A methionine on one strand of the target, the bacterial enzyme LL-diaminopimelate aminotransferase, lay at the heart of the site addressed by a 93-residue minibinder. All structures and outcomes here were computed rather than measured, so any gain, loss or preservation of binding was a computational prediction.

Target (possibly a single domain): MPQDYFDKVLKEYDERKTVLVEGLRSIDGVICSEPEGAFYVIAQLPVDDAEDFAKWLLTDFQDDGETVMIAPAAGFYSTPGMGQSQVRIAYVLKKESLERCVKLLKKALEQYKDRMCIIN

Starting binder: GGEEEEEEYSFKIDGFFPAFGMLIRNKEIKKIKKIAKFFTIKDIEKKDNKNIVRILMVDVKNEEEKKIAKKYIKEFIKIFKKLVKEQEEEFNQ

Predicted starting complex, target first:
Amino acid sequence: MPQDYFDKVLKEYDERKTVLVEGLRSIDGVICSEPEGAFYVIAQLPVDDAEDFAKWLLTDFQDDGETVMIAPAAGFYSTPGMGQSQVRIAYVLKKESLERCVKLLKKALEQYKDRMCIIN
Amino acid sequence: GGEEEEEEYSFKIDGFFPAFGMLIRNKEIKKIKKIAKFFTIKDIEKKDNKNIVRILMVDVKNEEEKKIAKKYIKEFIKIFKKLVKEQEEEFNQ
Repeated sequence: MPQDYFDKVLKEYDERKTVLVEGLRSIDGVICSEPEGAFYVIAQLPVDDAEDFAKWLLTDFQDDGETVMIAPAAGFYSTPGMGQSQVRIAYVLKKESLERCVKLLKKALEQYKDRMCIIN
Repeated sequence: GGEEEEEEYSFKIDGFFPAFGMLIRNKEIKKIKKIAKFFTIKDIEKKDNKNIVRILMVDVKNEEEKKIAKKYIKEFIKIFKKLVKEQEEEFNQ
């Protein structure tokens, strides 16, 4: 039985989880709880509607010719209006790719905030 | 009168992992931008060991645009499945 192989795989996924969770938590206004399911996290973003943000990522945003596709989490809840600012993000990419995704999300959220033009 | 129509579509993805947090790179981004104007991603749900992606067709004013949007949704599904396969390959590295 290749037990060393299984330990290596579990360590790799724990490291990928850590990269994503810590990266997301470093972004202003993002709340990310500990993962409850295998291979994804739920994060609350500082946006009014995660569906609009996820679409905007595909239609308008890029950095060095790259963007990220994320899933809104509102459909996860049966109660209307719940989870409207939440997304599901998988941590199945390599650590370097996850780091890039976090950087893209940070830049995208900064630009998306400016587009809303909210004046205090 | 013309009414704005919103239709929901779903498709299944084989594979162990949900396809989100996917990095979209240079060769796909131009096509994705064109296609995505006619849909919004609603969610991914895991059911019976399959991932079900739900999308909503939006901004369709008439039957001509509906035909275009349906074609674009089919293209999106193909791109999505390709990206999932690439993601699985990265996972196995």

The binder's second strand paired with the target strand carrying that methionine, Met69, while binder loops, helices and another strand closed in around it. Each step made substitutions in the binder and compared the variant with the parent, the best design so far.

## Step 1: positions 20 and 36

Our model estimated that phenylalanine 20 to leucine, with alanine 36 to tryptophan, greatly diminished binding. The variant could not be placed reliably on the target. In the parent, the binder's loop residue Phe20 lay against target Met69, Ile70 and Ala71, and its helical Ala36 against target Leu58. Losing the ring or crowding the helix could each have been responsible.

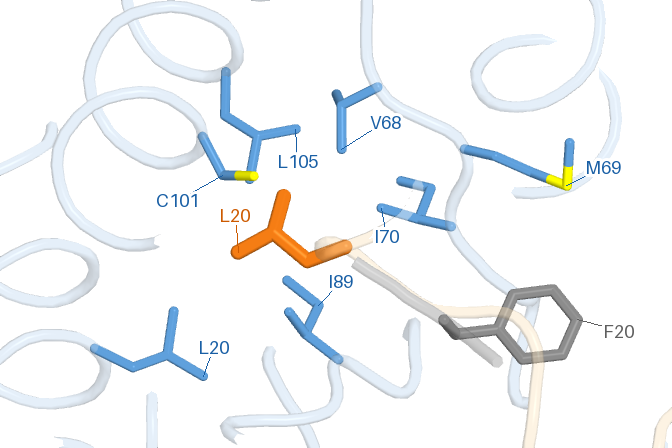
Phenylalanine 20 to leucine, laid onto the parent's pose near target Met69, Ile70 and Ile89, with the old side chain gray, the new one orange and target residues blue. Only one of the repeated predictions is pictured each time, with dashes for its possible hydrogen bonds; the description keeps to bonds found in a majority of the models.

## Step 2: positions 22 and 26

With methionine 22 to leucine and asparagine 26 to glutamate, we expected stronger binding than the parent's. Binder Leu22 kept the strand's backbone hydrogen bond and nonpolar contact with target Met69. Binder Glu26 kept its backbone bond to target Gly65 and also settled against it. These modest differences did not clearly explain the gain. Both substitutions were carried forward.

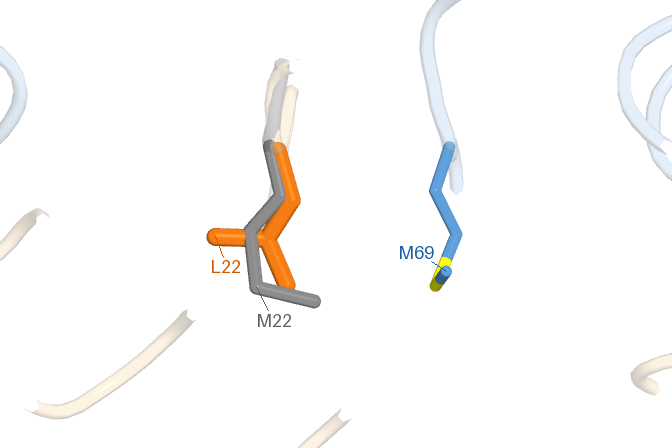
Methionine 22 to leucine, beside target Met69.

## Step 3: positions 22 and 25

From what the model said, leucine 22 to glutamate with arginine 25 to tyrosine likely diminished binding. Binder Glu22 still paired with target Met69, but put a charge against its nonpolar side chain. In the following loop, Tyr25 only grazed target Glu66, where arginine had offered close contact and an opposite charge. Either mismatch could have mattered.

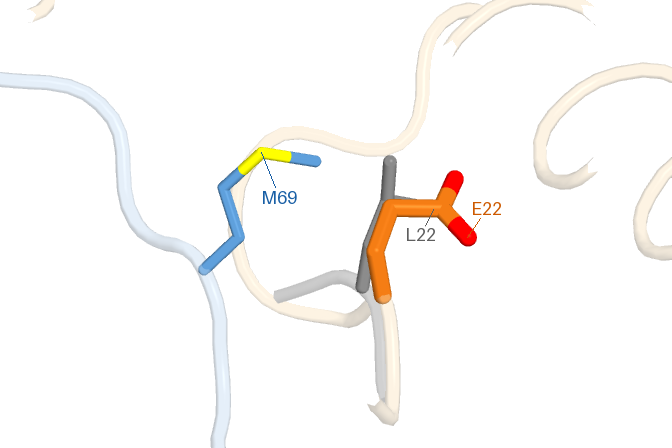
Leucine 22 to glutamate, beside target Met69.

## Step 4: positions 23 and 43

Benchmarked against the parent, leucine 23 to alanine with aspartate 43 to isoleucine ranked far lower for predicted binding. Binder Leu23 had reached from its strand to Arg100 and Cys101 on a target helix, and alanine fell short. Position 43, already marginal, lost any lasting contact. The missing leucine seemed the likelier cause, though it was not tested alone.

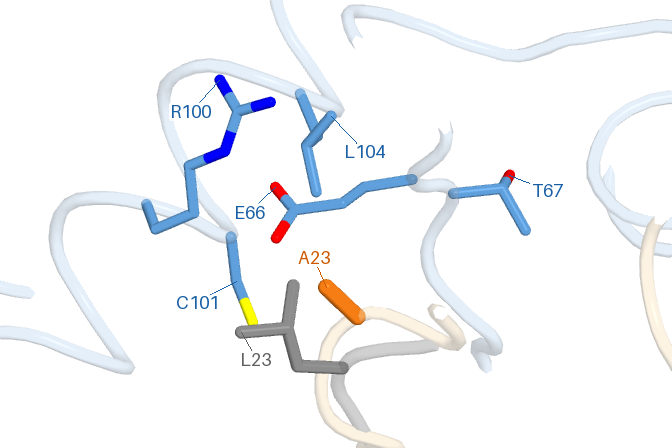
Leucine 23 to alanine, near target Arg100, Cys101 and Leu104.

## Step 5: position 16

After phenylalanine 16 to isoleucine, modelled affinity seemed about the same as the parent's. The ring in this binder loop had rested on target Phe39, while isoleucine found no consistent partner. That aromatic contact was apparently dispensable, and the parent was retained.

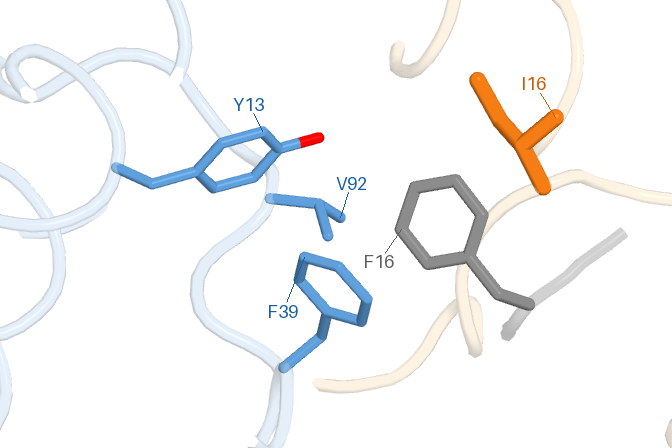
Phenylalanine 16 to isoleucine, near target Tyr13, Phe39 and Val92.

## Step 6: position 43

With aspartate 43 to arginine, the parent was predicted to be roughly matched as a binder. Aspartate, on the binder's third strand, had only skimmed target Pro72 and Gly75, and the longer arginine lay against Gly75. Reversing the charge at this peripheral position made little difference, so the parent stayed.

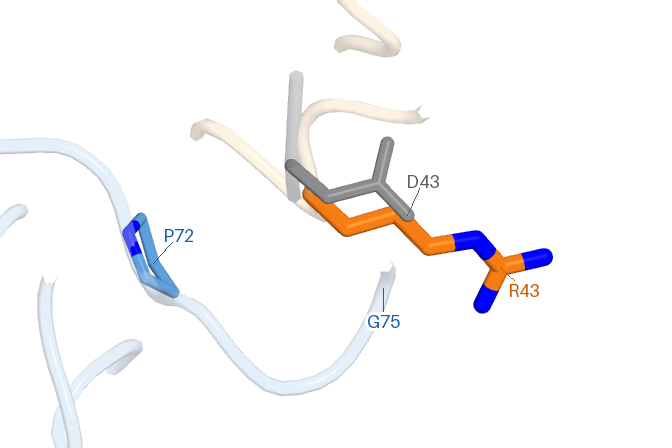
Aspartate 43 to arginine, near target Pro72 and Gly75.

## Step 7: positions 20 and 38

Our model estimated that phenylalanine 20 to tyrosine, with phenylalanine 38 to aspartate, sharply reduced binding. No dependable arrangement of the complex emerged. Tyrosine added a hydroxyl to a ring that had faced nonpolar target residues 69 to 71. Binder Phe38 had merely brushed target Lys55, so a charge there may instead have disturbed the binder's own first helix. The two effects could not be separated.

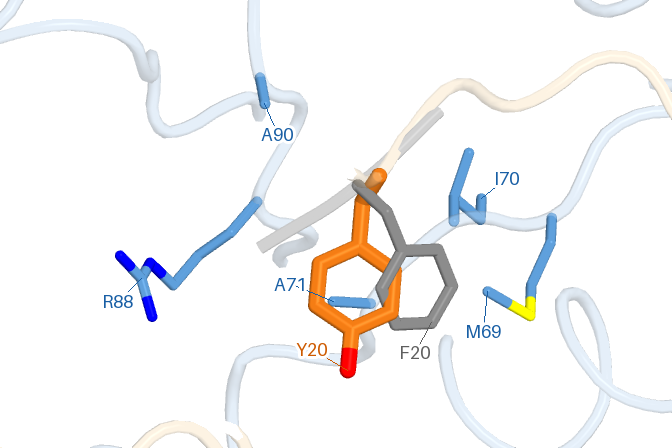
Phenylalanine 20 to tyrosine, near target Met69, Ala71 and Arg88.

## Step 8: positions 38 and 91

For phenylalanine 38 to isoleucine with phenylalanine 91 to tyrosine, we expected weaker binding than the parent's. Binder Ile38 lost the faint contact with target Lys55. On the binder's second helix, Tyr91 hydrogen-bonded to target Tyr13 but gave up the phenylalanine's packing against Glu12 and Arg16. The new bond evidently did not offset whatever the pair cost.

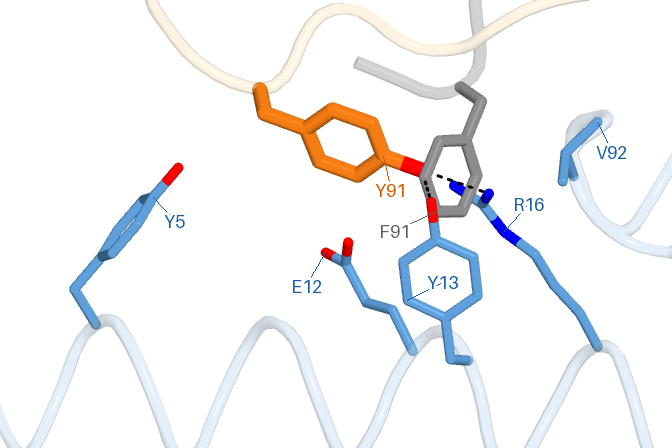
Phenylalanine 91 to tyrosine, with the parent laid onto the new pose, near target Glu12, Tyr13 and Arg16.

## Step 9: position 21

According to the model, glycine 21 to leucine likely enhanced binding. Glycine, on the binder's pairing strand, had no side chain to offer the hydrophobic pocket beside it. Leucine reached in to target Ile89, Leu93 and Cys101, and filling that space was the probable source of the gain. Leu21 joined the parent.

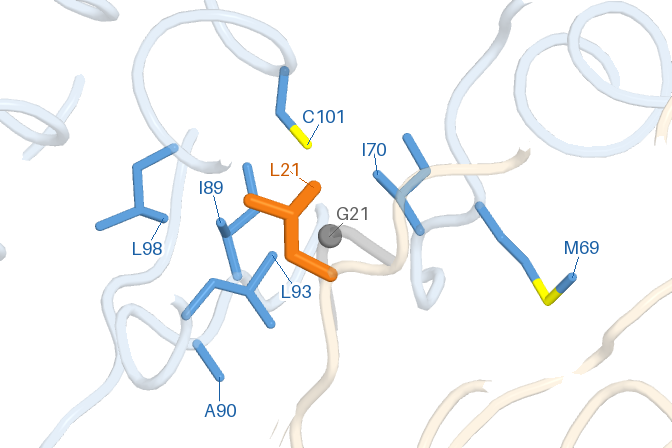
Glycine 21 to leucine, among target Ile89, Leu93 and Cys101.

## Step 10: positions 16 and 26

Compared with the parent, phenylalanine 16 to lysine with glutamate 26 to asparagine ranked higher for computed binding. Neither residue at binder position 16 held a steady contact, and the restored Asn26 kept the backbone bond to target Gly65, so direct contacts did not explain the result. The nearby loop did shift: binder Pro18 met target Phe39, and Phe20 took over from Ala19 against target Tyr40 and Arg88. Both substitutions were kept.

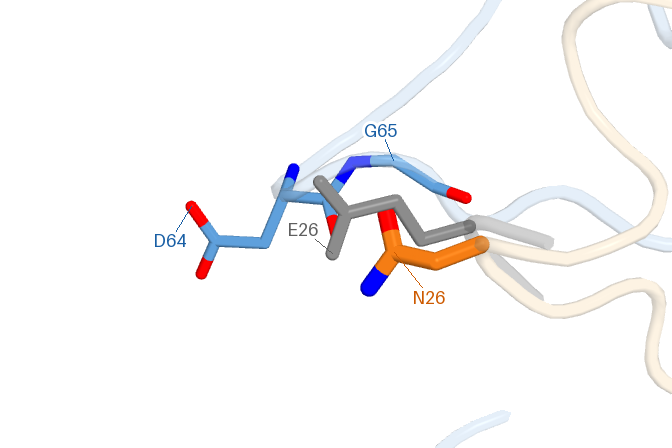
Glutamate 26 to asparagine, beside target Asp64 and Gly65.

## Step 11: position 91

With phenylalanine 91 to tyrosine alone, predicted affinity appeared essentially unchanged. The binder's ring stayed against target Phe39 and Val92, although it lost Tyr13. This tolerance hinted that Ile38 had been the problem in step 8, but the parent had changed since then. Phe91 remained.

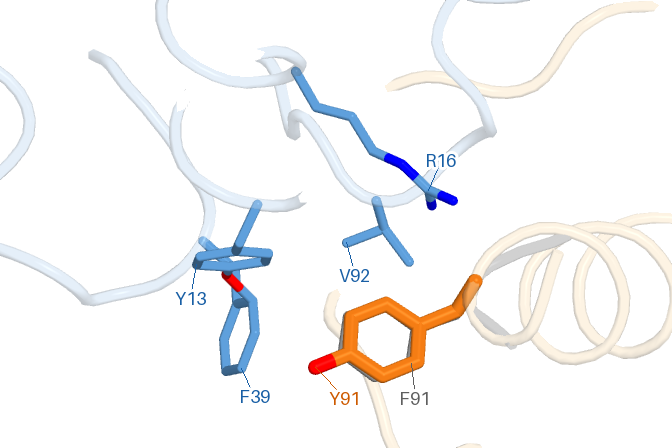
Phenylalanine 91 to tyrosine, near target Tyr13, Arg16, Phe39 and Val92.

## Step 12: position 92

Asparagine 92 to serine was expected to leave the parent about equalled as a binder. At the end of the binder's second helix, asparagine had scarcely reached target Tyr13, and serine made no regular contact. There seemed little to lose here, and the parent stood.

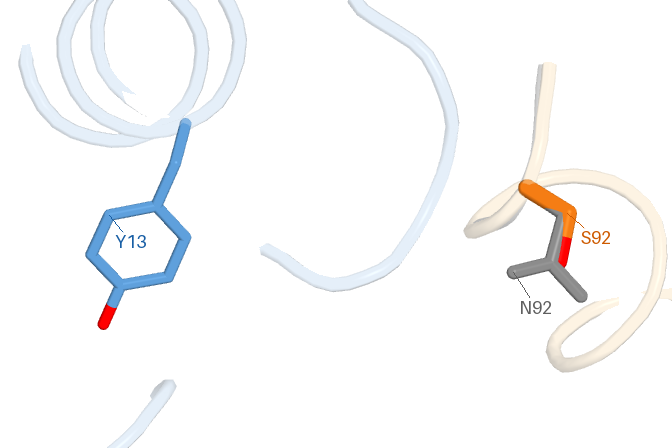
Asparagine 92 to serine, near target Tyr13.

## Step 13: positions 41 and 90

Our model estimated that isoleucine 41 to phenylalanine, with glutamate 90 to tryptophan, lowered binding. On the binder's third strand, Phe41 kept target Met69 and added Pro72. Binder Glu90 had hydrogen-bonded to target Ser97 and the backbone of Lys94, whereas tryptophan lay against Phe39 and Val92 without those bonds. Their loss was a plausible cause, as was extra bulk at position 41.

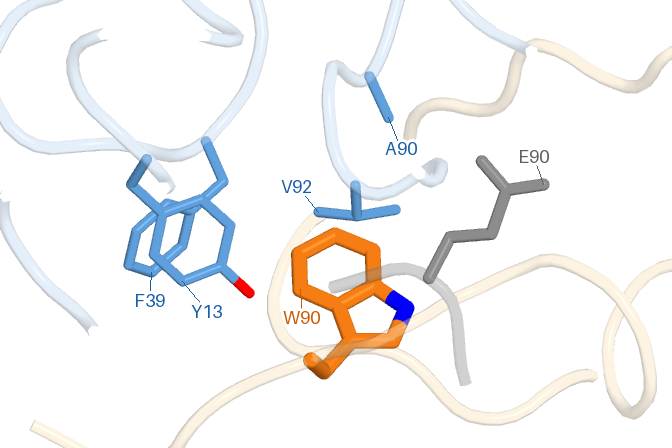
Glutamate 90 to tryptophan, with the parent laid onto the new pose, near target Phe39 and Val92.

## Step 14: position 93

For glutamine 93 to leucine, we expected binding on par with the parent's. The binder's last residue traded a hydrogen bond to target Lys94 for packing against Val9 and Glu12. Either the exchange was even or this terminus contributed little. The substitution was not kept.

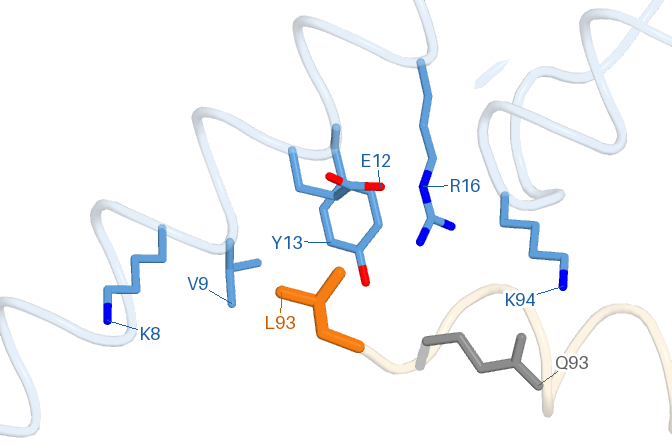
Glutamine 93 to leucine, near target Val9, Glu12 and Lys94.

## Step 15: positions 21 and 93

From what the model said, leucine 21 to lysine with glutamine 93 to glutamate likely weakened binding severely. Binder Lys21 still met target Ile89 and Cys101 and hydrogen-bonded to the backbone of Ala90, but it brought a charge into a nonpolar pocket. Binder Glu93 lost the bond to target Lys94. Since step 14 had given up that bond harmlessly, suspicion fell mainly on the lysine.

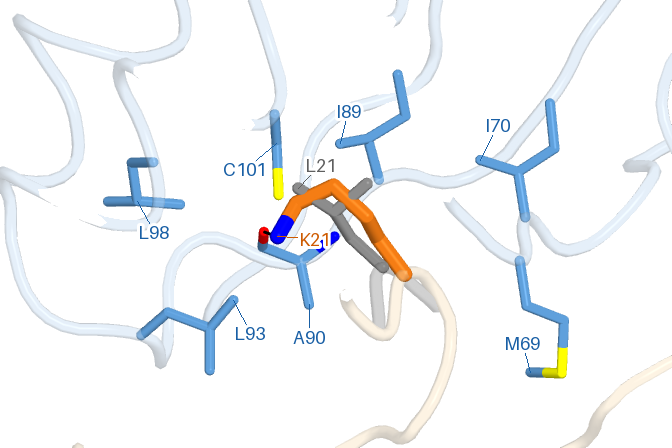
Leucine 21 to lysine, among target Ile70, Ile89, Ala90 and Cys101.

## Step 16: positions 18 and 90

Set against the parent, proline 18 to leucine with glutamate 90 to glutamine ranked far lower for modelled binding. Binder Leu18 left target Phe39, and removing proline may have loosened the loop. Binder Gln90 kept the hydrogen bond to the backbone of target Lys94, but lost the one to Ser97 and the charge that complemented the lysine. Both could have contributed.

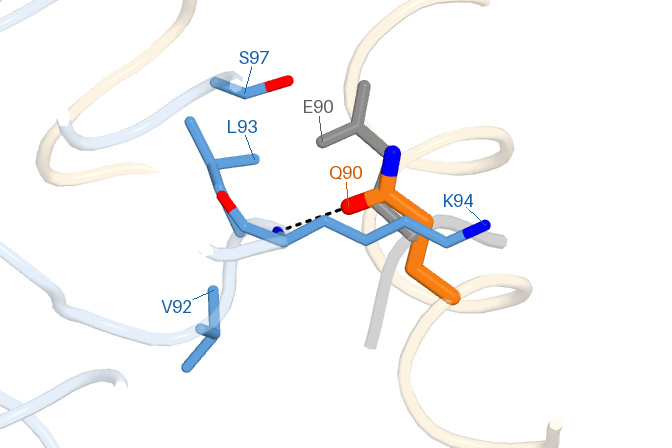
Glutamate 90 to glutamine, near target Lys94 and Ser97.

## Step 17: positions 23 and 92

With leucine 23 to alanine and asparagine 92 to glutamate, computed affinity seemed much lower than the parent's. Binder Ala23 again lost the close fit against target Arg100 and Cys101, while Glu92 had no stable partner. Two large drops now shared Ala23, which strengthened the inference that this position needed bulk.

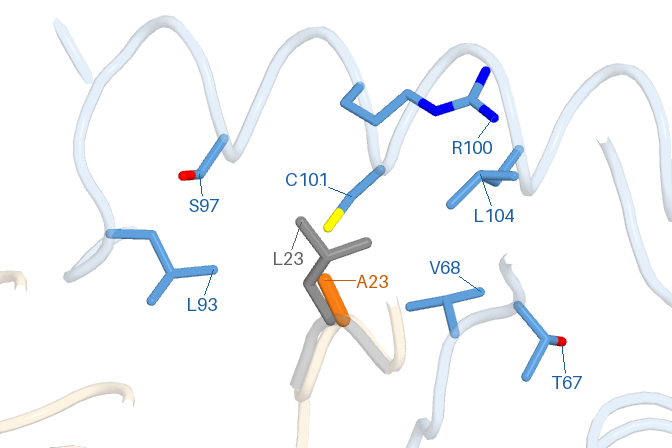
Leucine 23 to alanine, near target Thr67, Arg100 and Cys101.

## Step 18: position 23

Leucine 23 to tyrosine was predicted to give a binder that roughly matched the parent. The ring covered target Arg100 and Cys101, extended to Leu104, and the residue hydrogen-bonded to Glu66. However, binder Arg25 lost its salt bridge to target Glu66 and its bond to Ser97. Gains and losses may have cancelled, and Leu23 stayed.

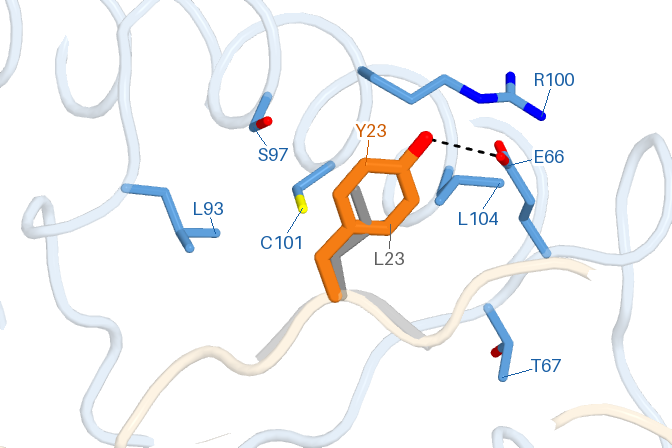
Leucine 23 to tyrosine, near target Glu66, Arg100, Cys101 and Leu104.

## Step 19: positions 41 and 93

Our model estimated that isoleucine 41 to methionine, with glutamine 93 to asparagine, diminished binding. Binder Met41 touched target Met69 and Pro72, and Asn93 lost the bond to target Lys94. As with Phe41 in step 13, binder Pro18 left target Phe39 and Phe20 left Tyr40. Longer side chains at position 41 may have shifted the fit, though neither was tested alone.

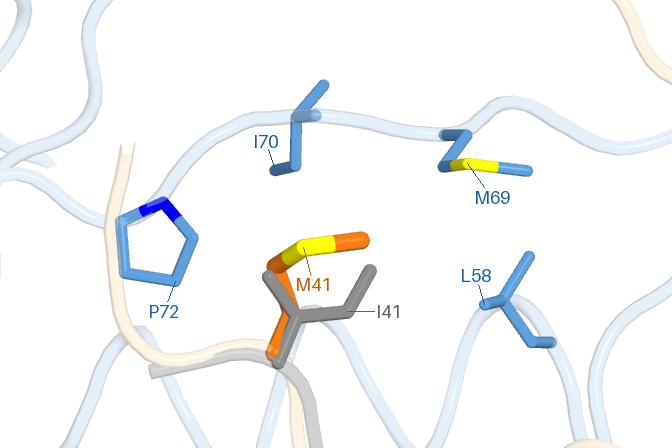
Isoleucine 41 to methionine, near target Met69 and Pro72.

## The resulting design

The best design was the one from step 10, which differed from the start by Lys16, Leu21 and Leu22. Its predicted binding was far better than the starting binder's, and its interface was modelled with confidence.

Final binder: GGEEEEEEYSFKIDGKFPAFLLLIRNKEIKKIKKIAKFFTIKDIEKKDNKNIVRILMVDVKNEEEKKIAKKYIKEFIKIFKKLVKEQEEEFNQ

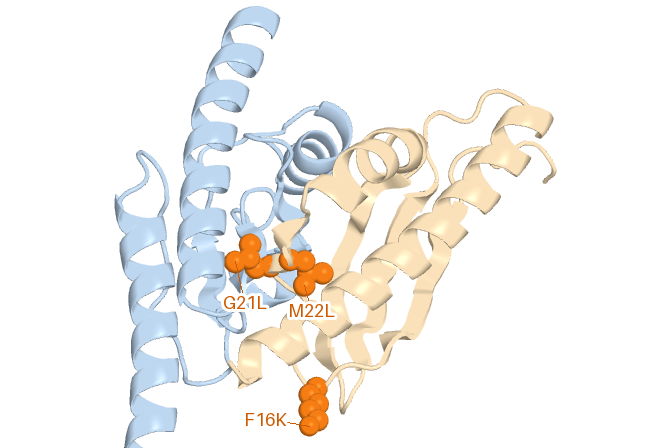
The whole final complex, with the target pale blue, the binder pale orange and side chains that differ from the start as orange spheres.

## What the predictions favored

The predictions favored a binder strand paired with target Thr67 and Met69 and lined with nonpolar side chains. Binder Leu22, Ile24, Ile41, Phe76 and Phe80 surrounded target Met69. The clearest single gain came from leucine at binder position 21, in the pocket formed by target Val68, Ile89, Ala90 and Cys101. Position 23 appeared to need a large side chain, leucine or tyrosine, against target Arg100 and Cys101.

Around this core, the favored design kept binder Pro18 on target Phe39, Phe20 near target Tyr40 and Ala71, and a small Ala36 against target Leu58. At the polar rim, binder Arg25 paired with target Glu66, and binder Glu90 with target Lys94 and Ser97. Binder positions 16, 43, 92 and 93 each tolerated a substitution, as position 91 did tyrosine.

The predictions argued against charges at binder positions 21 and 22, alanine at 23, longer side chains at 41, and replacing Phe20, Phe38 or Glu90. All these warnings came from paired substitutions, so they were less certain than the preference for a leucine in the pocket.